# Reading a minibinder's interface with a CENP-V/GFA protein

The surface this binder covers, on a CENP-V/GFA domain-containing protein from Bradyrhizobium, spans strands, helices and loops, mixing methionines and leucines with charged side chains. All structures and binding effects here, however plausible, are computed rather than measured.

Target sequence: MPEAFRDNEERERFELDVDGPIAFVTYRKTEGAITLVHTEVPPELGGRGIGSKLGRATLDAVRAQGRKLSVECDFIRNFMRKESGYNDLLADGEDADAEPQASYRAGCFCGAVEVEVTGKAMFAGYCHCADCQAWSAAPINAFSLWKSDGVRITRGEAELGTFNKTEHSYRKFCKRCGGHVMTEHPRMRLIDVYANLLKGYQHQPTLHANYASKMVSVRDGLPKYADLPAELGGSGEMLPD

Starting 74-residue minibinder: QKKKKISKEEALEKIKKALGDDYDEYSNILFMIDQDDYDDEKRFAAKKDGKNFLILVNVDKLEVISEVAAEEMQ

Predicted complex (target, then binder):
Amino acid sequence: MPEAFRDNEERERFELDVDGPIAFVTYRKTEGAITLVHTEVPPELGGRGIGSKLGRATLDAVRAQGRKLSVECDFIRNFMRKESGYNDLLADGEDADAEPQASYRAGCFCGAVEVEVTGKAMFAGYCHCADCQAWSAAPINAFSLWKSDGVRITRGEAELGTFNKTEHSYRKFCKRCGGHVMTEHPRMRLIDVYANLLKGYQHQPTLHANYASKMVSVRDGLPKYADLPAELGGSGEMLPD
Amino acid sequence: QKKKKISKEEALEKIKKALGDDYDEYSNILFMIDQDDYDDEKRFAAKKDGKNFLILVNVDKLEVISEVAAEEMQ
């Protein structure tokens, strides 16, 4: 049966129907503009050029609609890098050659769980609290905080176990190896990722928290708070380096 | 659609509006941890009745999304 391309406005996606399986690009439409958000090509369609057909048909449809284009989807961004005829669609301030946001991979000890962390850490430091020491059997937690929409589980979601100390804190670990991965705070839309797990990432700590509970001294010149800075609700008491 | 830059002063005014009548229950808005001036979701610490809270607001919609006692984030 022939391939059929359509704009499915009820589902907010462009679809390419290939004999039953559907490859698609999701979008958000606004006044005179469209953002291409996510692309999915079913595995059974892999290696048949379906991705390229979908990318071309999608961008041709955007042109026909007369909308200005923004691209959040890596698949479409890569397609546009390889196919030079669509750059004229980009909205003012968009650049098809713009550097992607920084992306880092992290995972558990055995590799069964992988996550991808994209963007910039909102906050980073070292935590010396008793809870971090007990949970990880380690003297220090090198924490980095990320917006939840920048963290994606790319492998082994079924292998993740969860421990809730509170209803607002979800400590994630690999059920196969016990390796700790991250802590989710869904009500704040934040995820704490152990900085040492982020491959290629340069840890950029600004402080030591809970240094009153320290097991080891770290003479690195960073501020050492007995608990937390006053701005974060702590006493603000600082201790020697 | 281009996101508009939101100054710290503008963000604080919108946080006050989002909190509404509850604003006066907080002794101080201590800290905004978000450094992205183009993000309409702001996270900050505030103190009420001797306890610290982390609060997430949408400053475009003037809406409190979540309020969690800091001790519950452990």

Each candidate adds mutations to the best binder so far, called the baseline, and is compared with it.

## Asp39 to Pro and Leu56 to Phe

Problem: How do these mutations affect predicted binding?

Solution: Negatively, and by a lot. Pro39 gives up aspartate's salt bridge to target Lys147, while Phe56 meets target Arg187 and Met188 instead of Met188 and Arg189. The binder shifts, and either mutation could be responsible. The baseline stays.

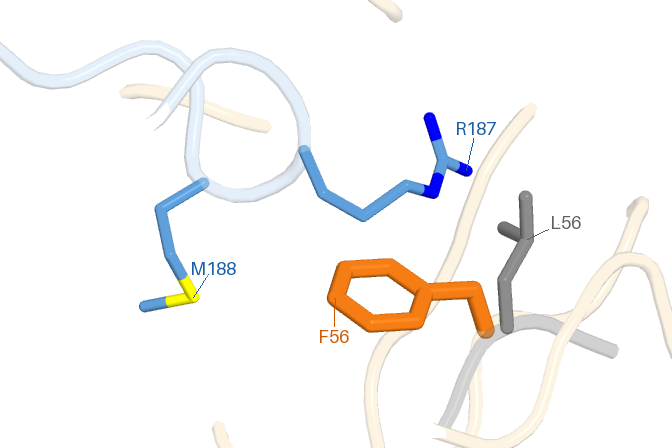
Leu56 to Phe near target Arg187 and Met188, with the old binder overlaid on the new pose, the old side chain gray, the new orange and target residues blue. Here and below, any dashes link polar atoms that lie close in one sampled model; the discussion ignores those that don't recur across predictions.

## Leu54 to Lys and Leu56 to His

Problem: Assess whether this pair damages modelled binding.

Solution: It does; predicted binding suffers badly, and the pair is dropped. Both leucines rest against target Met188, so polar replacements plausibly spoil a hydrophobic patch. The candidate has no reliable placement in which to check this.

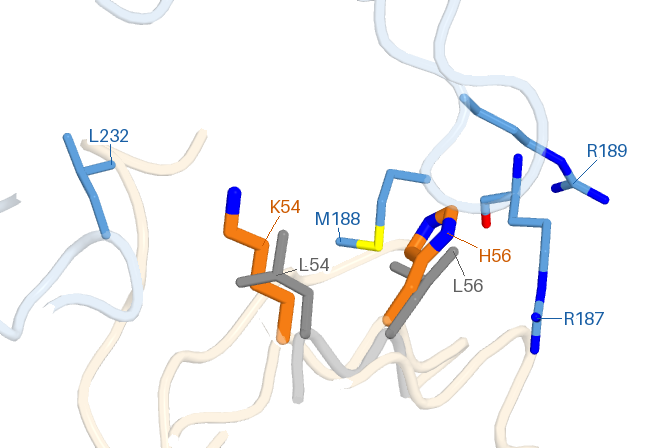
Leu54 to Lys and Leu56 to His, with target Arg187, Met188, Arg189 and Leu232.

## Glu41 to Asp and Arg43 to Pro

Problem: Is this candidate worth synthesizing if the goal is higher predicted affinity?

Solution: Probably not; predicted binding looks unchanged, so the baseline stays. Asp41 keeps the salt bridge to target Arg189, but Pro43 loses arginine's hydrogen bonds to the target backbone at Met188 and Arg189. The binder shifts, and new contacts along target Ala230 to Leu232 may compensate.

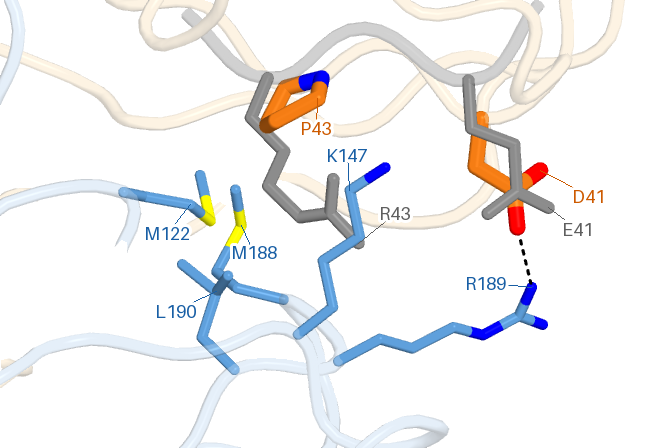
Glu41 to Asp and Arg43 to Pro, with target Met122, Met188 and Arg189.

## Leu30 to Phe and Ser66 to Lys

Problem: What is the expected effect on binding?

Solution: Strongly negative, and neither mutation is kept. In the baseline, Leu30 touches target Glu231 and Ser66 hydrogen-bonds to target Arg187. Lysine might repel that arginine, but the candidate's position is too uncertain to establish a cause.

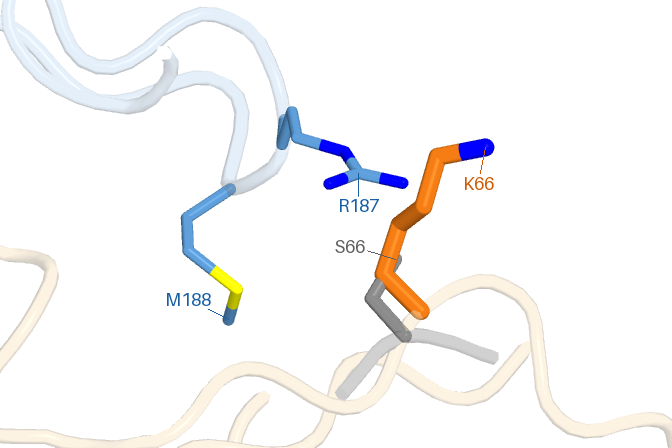
Ser66 to Lys beside target Arg187 and Met188.

## Ala45 to Met and Ile55 to Leu

Problem: Do these mutations harm computed binding?

Solution: They don't; predicted binding improves, making this the baseline. Met45 lies against target Leu232, as alanine does, and residue 55 still only grazes target Met188. Binder Ser66 even loses a hydrogen bond to target Arg187, so the contacts leave the gain unexplained.

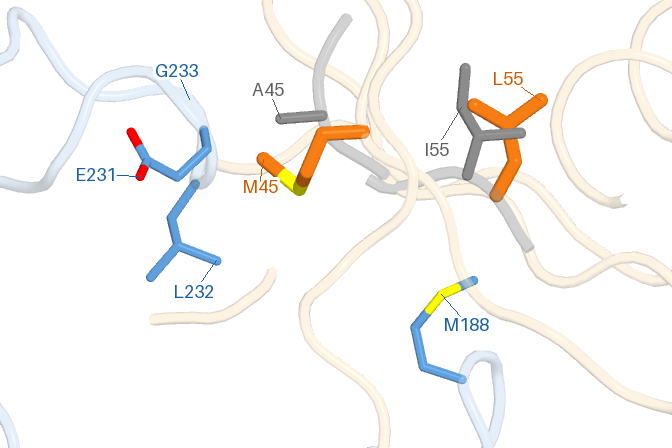
Ala45 to Met and Ile55 to Leu, with target Met188 and Leu232.

## Glu41 to Asp and Arg43 to Pro, on the Met45 and Leu55 baseline

Problem: Judging by predicted affinity, is this pair now worth making?

Solution: No, it is predicted to bind far worse and is discarded. Again Asp41 holds target Arg189, Pro43 forfeits the backbone hydrogen bonds, and the binder shifts. This time no new contacts appear, which may explain why the same mutations cost more.

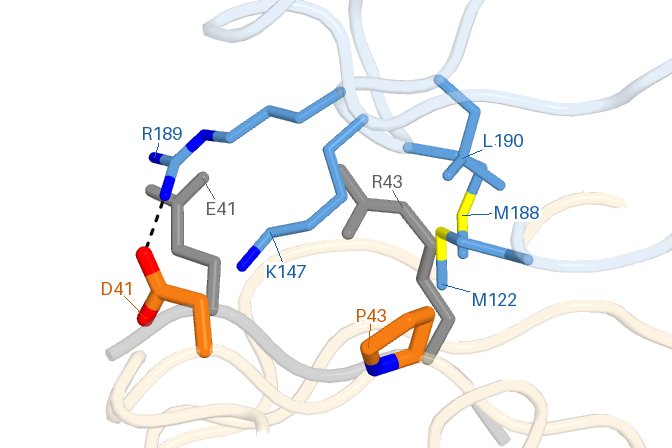
Glu41 to Asp and Arg43 to Pro near target Met188, Arg189 and Leu190.

## Ile33 to Pro and Met45 to Ala

Problem: What is the modelled effect on binding?

Solution: Positive. This becomes the baseline. Where Ile33 only brushes target Met122, Pro33 meets target Glu231, as does the restored Ala45, whereas Met45 contacts target Leu232. Binder Asp34 gains a salt bridge to target Lys147. Proline may set the loop in a useful shape, though neither mutation is tested alone.

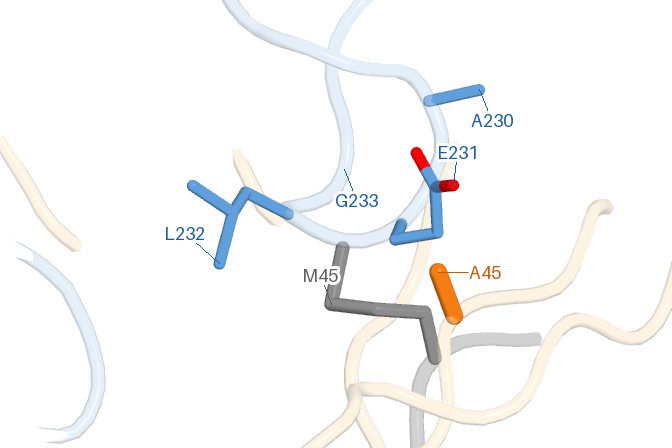
Met45 to Ala beside target Ala230, Glu231, Leu232 and Gly233.

## Pro33 to Val and Glu41 to Trp

Problem: Assess whether these mutations weaken modelled binding.

Solution: They don't; predicted binding is about level, and the baseline stands. Val33 only skims target Glu231, while Trp41 loses the salt bridge to target Arg189 but still lies against it. An aromatic ring can pair well with arginine, perhaps offsetting the loss.

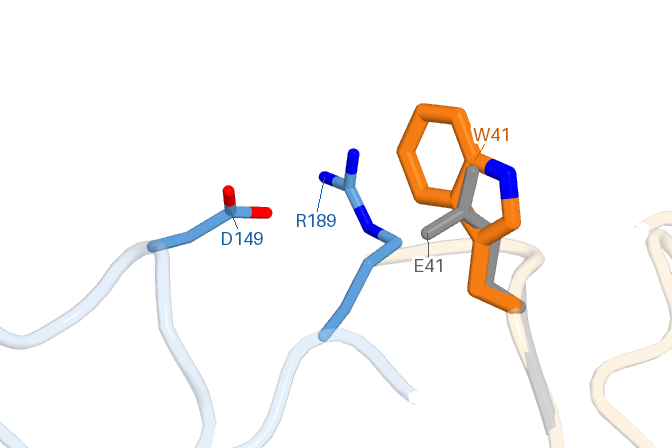
Glu41 to Trp near target Asp149 and Arg189, with the old binder overlaid on the new pose.

## Lys2 to Glu and Leu54 to Arg

Problem: If stronger predicted binding is the goal, does this candidate merit synthesis?

Solution: No, much weaker binding is expected, so it is dropped. Residue 2 has no lasting target contact either way, pointing suspicion at Arg54. It still touches target Met188 but trades leucine's packing against target Leu232 for a hydrogen bond to that residue's backbone. The binder shifts, and its residues 30, 32 and 33 lose contacts.

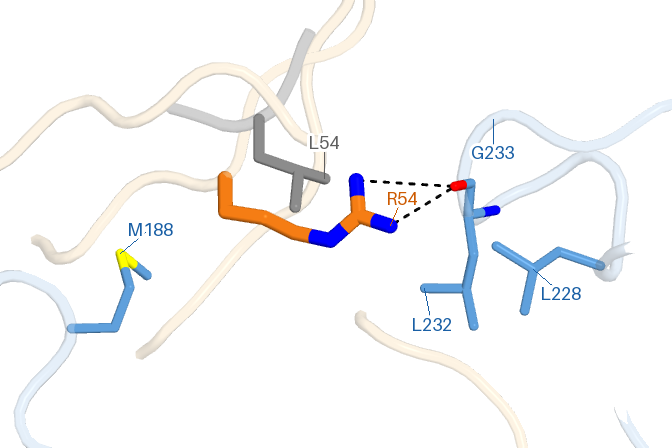
Leu54 to Arg, with target Met188, Leu228, Leu232 and Gly233.

## Val68 to Lys and Glu72 to Gln

Problem: Which way does predicted binding move?

Solution: Sharply down, leaving the baseline in place. Lys68 keeps valine's partners and adds target Met188, but Gln72 lets go of target Thr166 and His168. Binder Met73 also leaves target His185 and Met188, suggesting that the pair unseats the binder's tail.

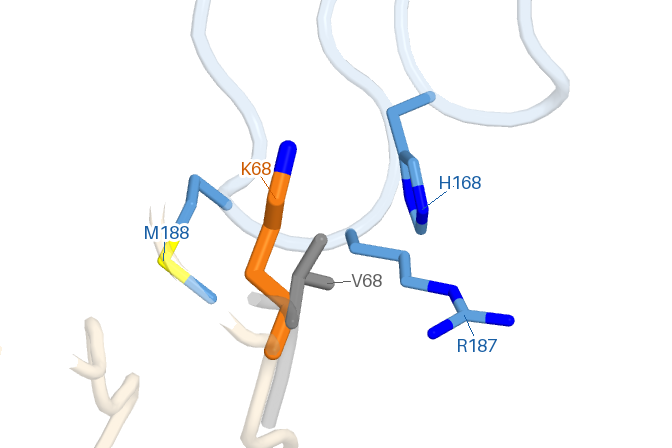
Val68 to Lys beside target His168, Arg187 and Met188.

## Leu56 to Pro and Glu67 to Arg

Problem: Judge whether this pair hurts predicted binding.

Solution: It does; computed binding suffers greatly, and the pair is discarded. Pro56 retains target Met188 but loses Arg189, and residue 67 gives up marginal contacts. Binder Asp34 loses its salt bridge too. Proline lacks a backbone amide hydrogen and may disturb the strand.

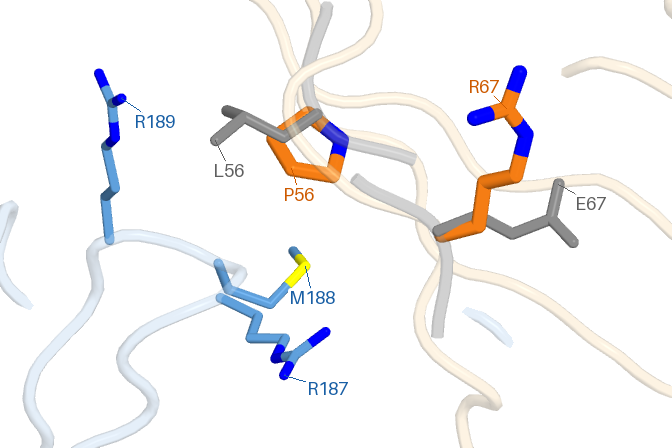
Leu56 to Pro and Glu67 to Arg, with target Arg187, Met188 and Arg189.

## Glu41 to Asp and Lys42 to Ala

Problem: Does this candidate's expected affinity justify making it?

Solution: No, it is predicted to bind far worse, so the baseline holds. Asp41 keeps the salt bridge to target Arg189 with less packing, and Ala42 removes a positive charge near target Lys147. These mild changes hardly explain the result, though contacts lost by binder Leu30 and Met32 may contribute.

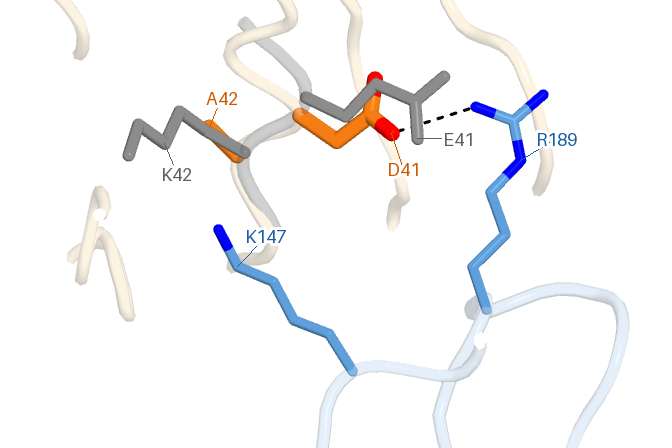
Glu41 to Asp and Lys42 to Ala, with target Lys147 and Arg189.

## Ala45 to Asn and Met73 to Arg

Problem: What effect on binding is predicted here?

Solution: A large negative one, and neither mutation is kept. Asn45 still touches target Glu231. Arg73 exchanges methionine's packing against target His185 and Met188 for hydrogen bonds with target Ser169 and Leu232, possibly a poor trade. Binder Pro33 and Asp34 also lose contacts.

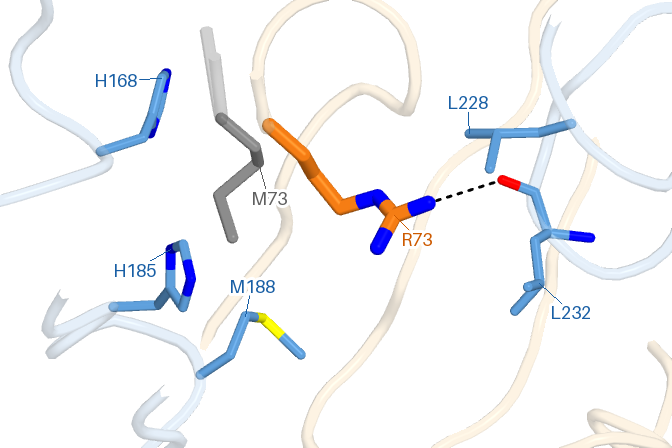
Met73 to Arg near target His168, His185, Met188 and Leu232.

## Asp34 to Gly and Glu41 to Asp

Problem: Assess whether modelled binding is damaged.

Solution: It isn't; predicted binding improves, and both mutations enter the baseline. Gly34 surrenders the salt bridge to target Lys147, but binder Asp37 forms one, and Pro33 moves onto target Phe123 and Leu232. Asp41 still pairs with target Arg189. Glycine's flexibility may let the loop settle, although its contribution is not isolated.

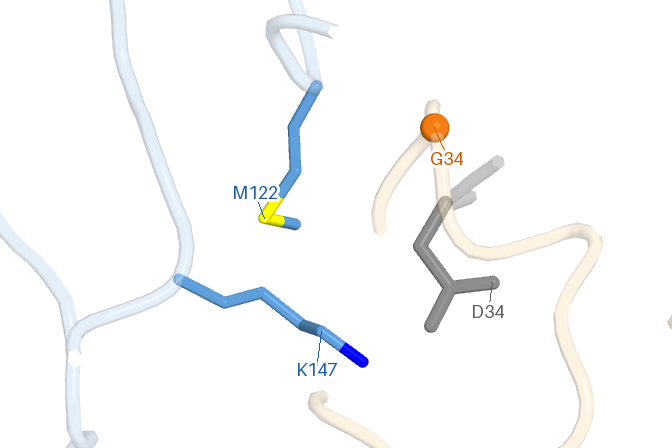
Asp34 to Gly beside target Met122 and Lys147.

## Met32 to Phe and Pro33 to Ala

Problem: Is synthesis worthwhile if the aim is a design predicted to bind more tightly?

Solution: Probably not; modelled binding is much the same, and the baseline stays. Phe32 keeps target Met122 and Leu232 and adds Phe123, Leu145 and Leu190, while Ala33 only grazes proline's partners. Hydrophobic gains and losses may cancel.

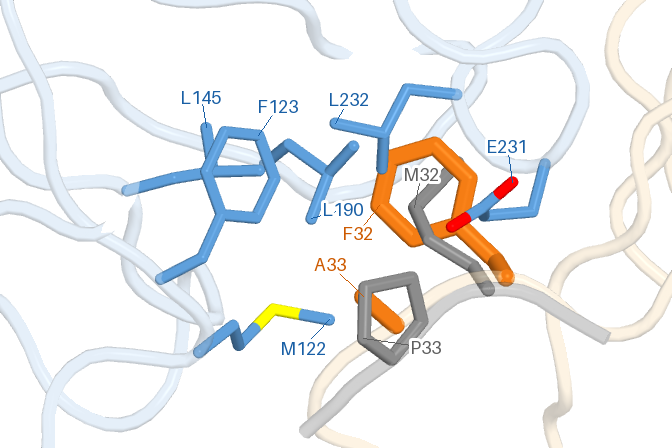
Met32 to Phe and Pro33 to Ala, with target Met122, Phe123, Leu145, Leu190 and Leu232.

## Gln35 to Ile and Met73 to Tyr

Problem: Briefly, what is the predicted effect on binding?

Solution: Very negative, so the pair is dropped. Residue 35 moves from target Met122 to Lys120. Tyr73 keeps methionine's partners and adds target His168, but binder Gln74 loses its backbone hydrogen bond to target Ser169. The ring may crowd the tail, or Ile35 may disturb its own loop.

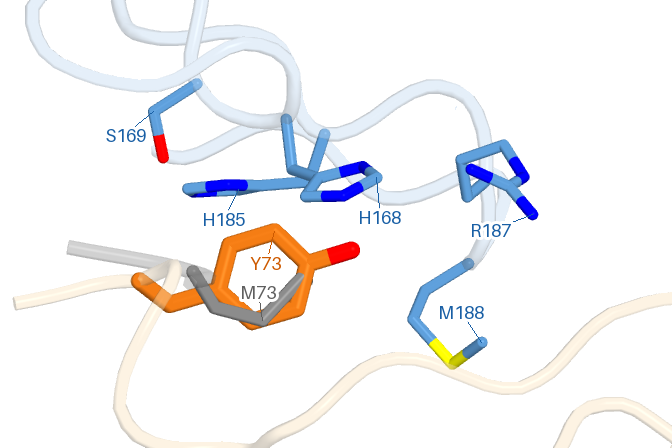
Met73 to Tyr near target His168, Ser169, His185 and Met188.

## What this target wants from a binder

The best design carries Ile33 to Pro, Asp34 to Gly, Glu41 to Asp and Ile55 to Leu. It is predicted to bind far better than the start, with a confidently modelled interface.

Final sequence: QKKKKISKEEALEKIKKALGDDYDEYSNILFMPGQDDYDDDKRFAAKKDGKNFLLLVNVDKLEVISEVAAEEMQ

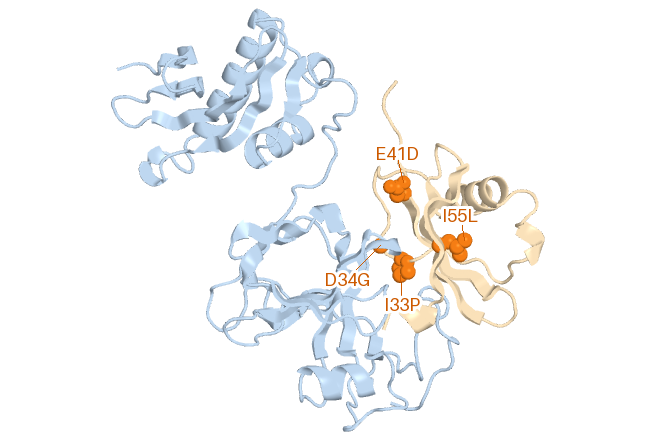
The final complex, with the target pale blue, the binder pale orange and side chains that differ from the start as orange spheres.

Because mutations come in pairs, preferences at single positions are inferences. The predictions favor nonpolar, nonaromatic side chains around target Met188, supplied by binder Leu54, Leu56 and Met73. Nearby, they favor keeping Ser66 and Val68 against target Arg187, and Glu72 against target Thr166 and His168.

Target Arg189 suits an acid at binder position 41, though tryptophan appears tolerated. Binder Arg43 hydrogen-bonds to the target backbone, and proline there is tolerated in only one of two backgrounds. In the binder's loop, the predictions favor Pro33 and Gly34, hydrophobic cover for target Met122, Phe123 and Leu232 from positions 32 and 33, and acids at 37 and 39 facing target Lys147.

They argue against positive charges at binder positions 54, 66, 68 and 73, against proline or aromatic rings at 56, and against assuming that extra contacts raise predicted affinity.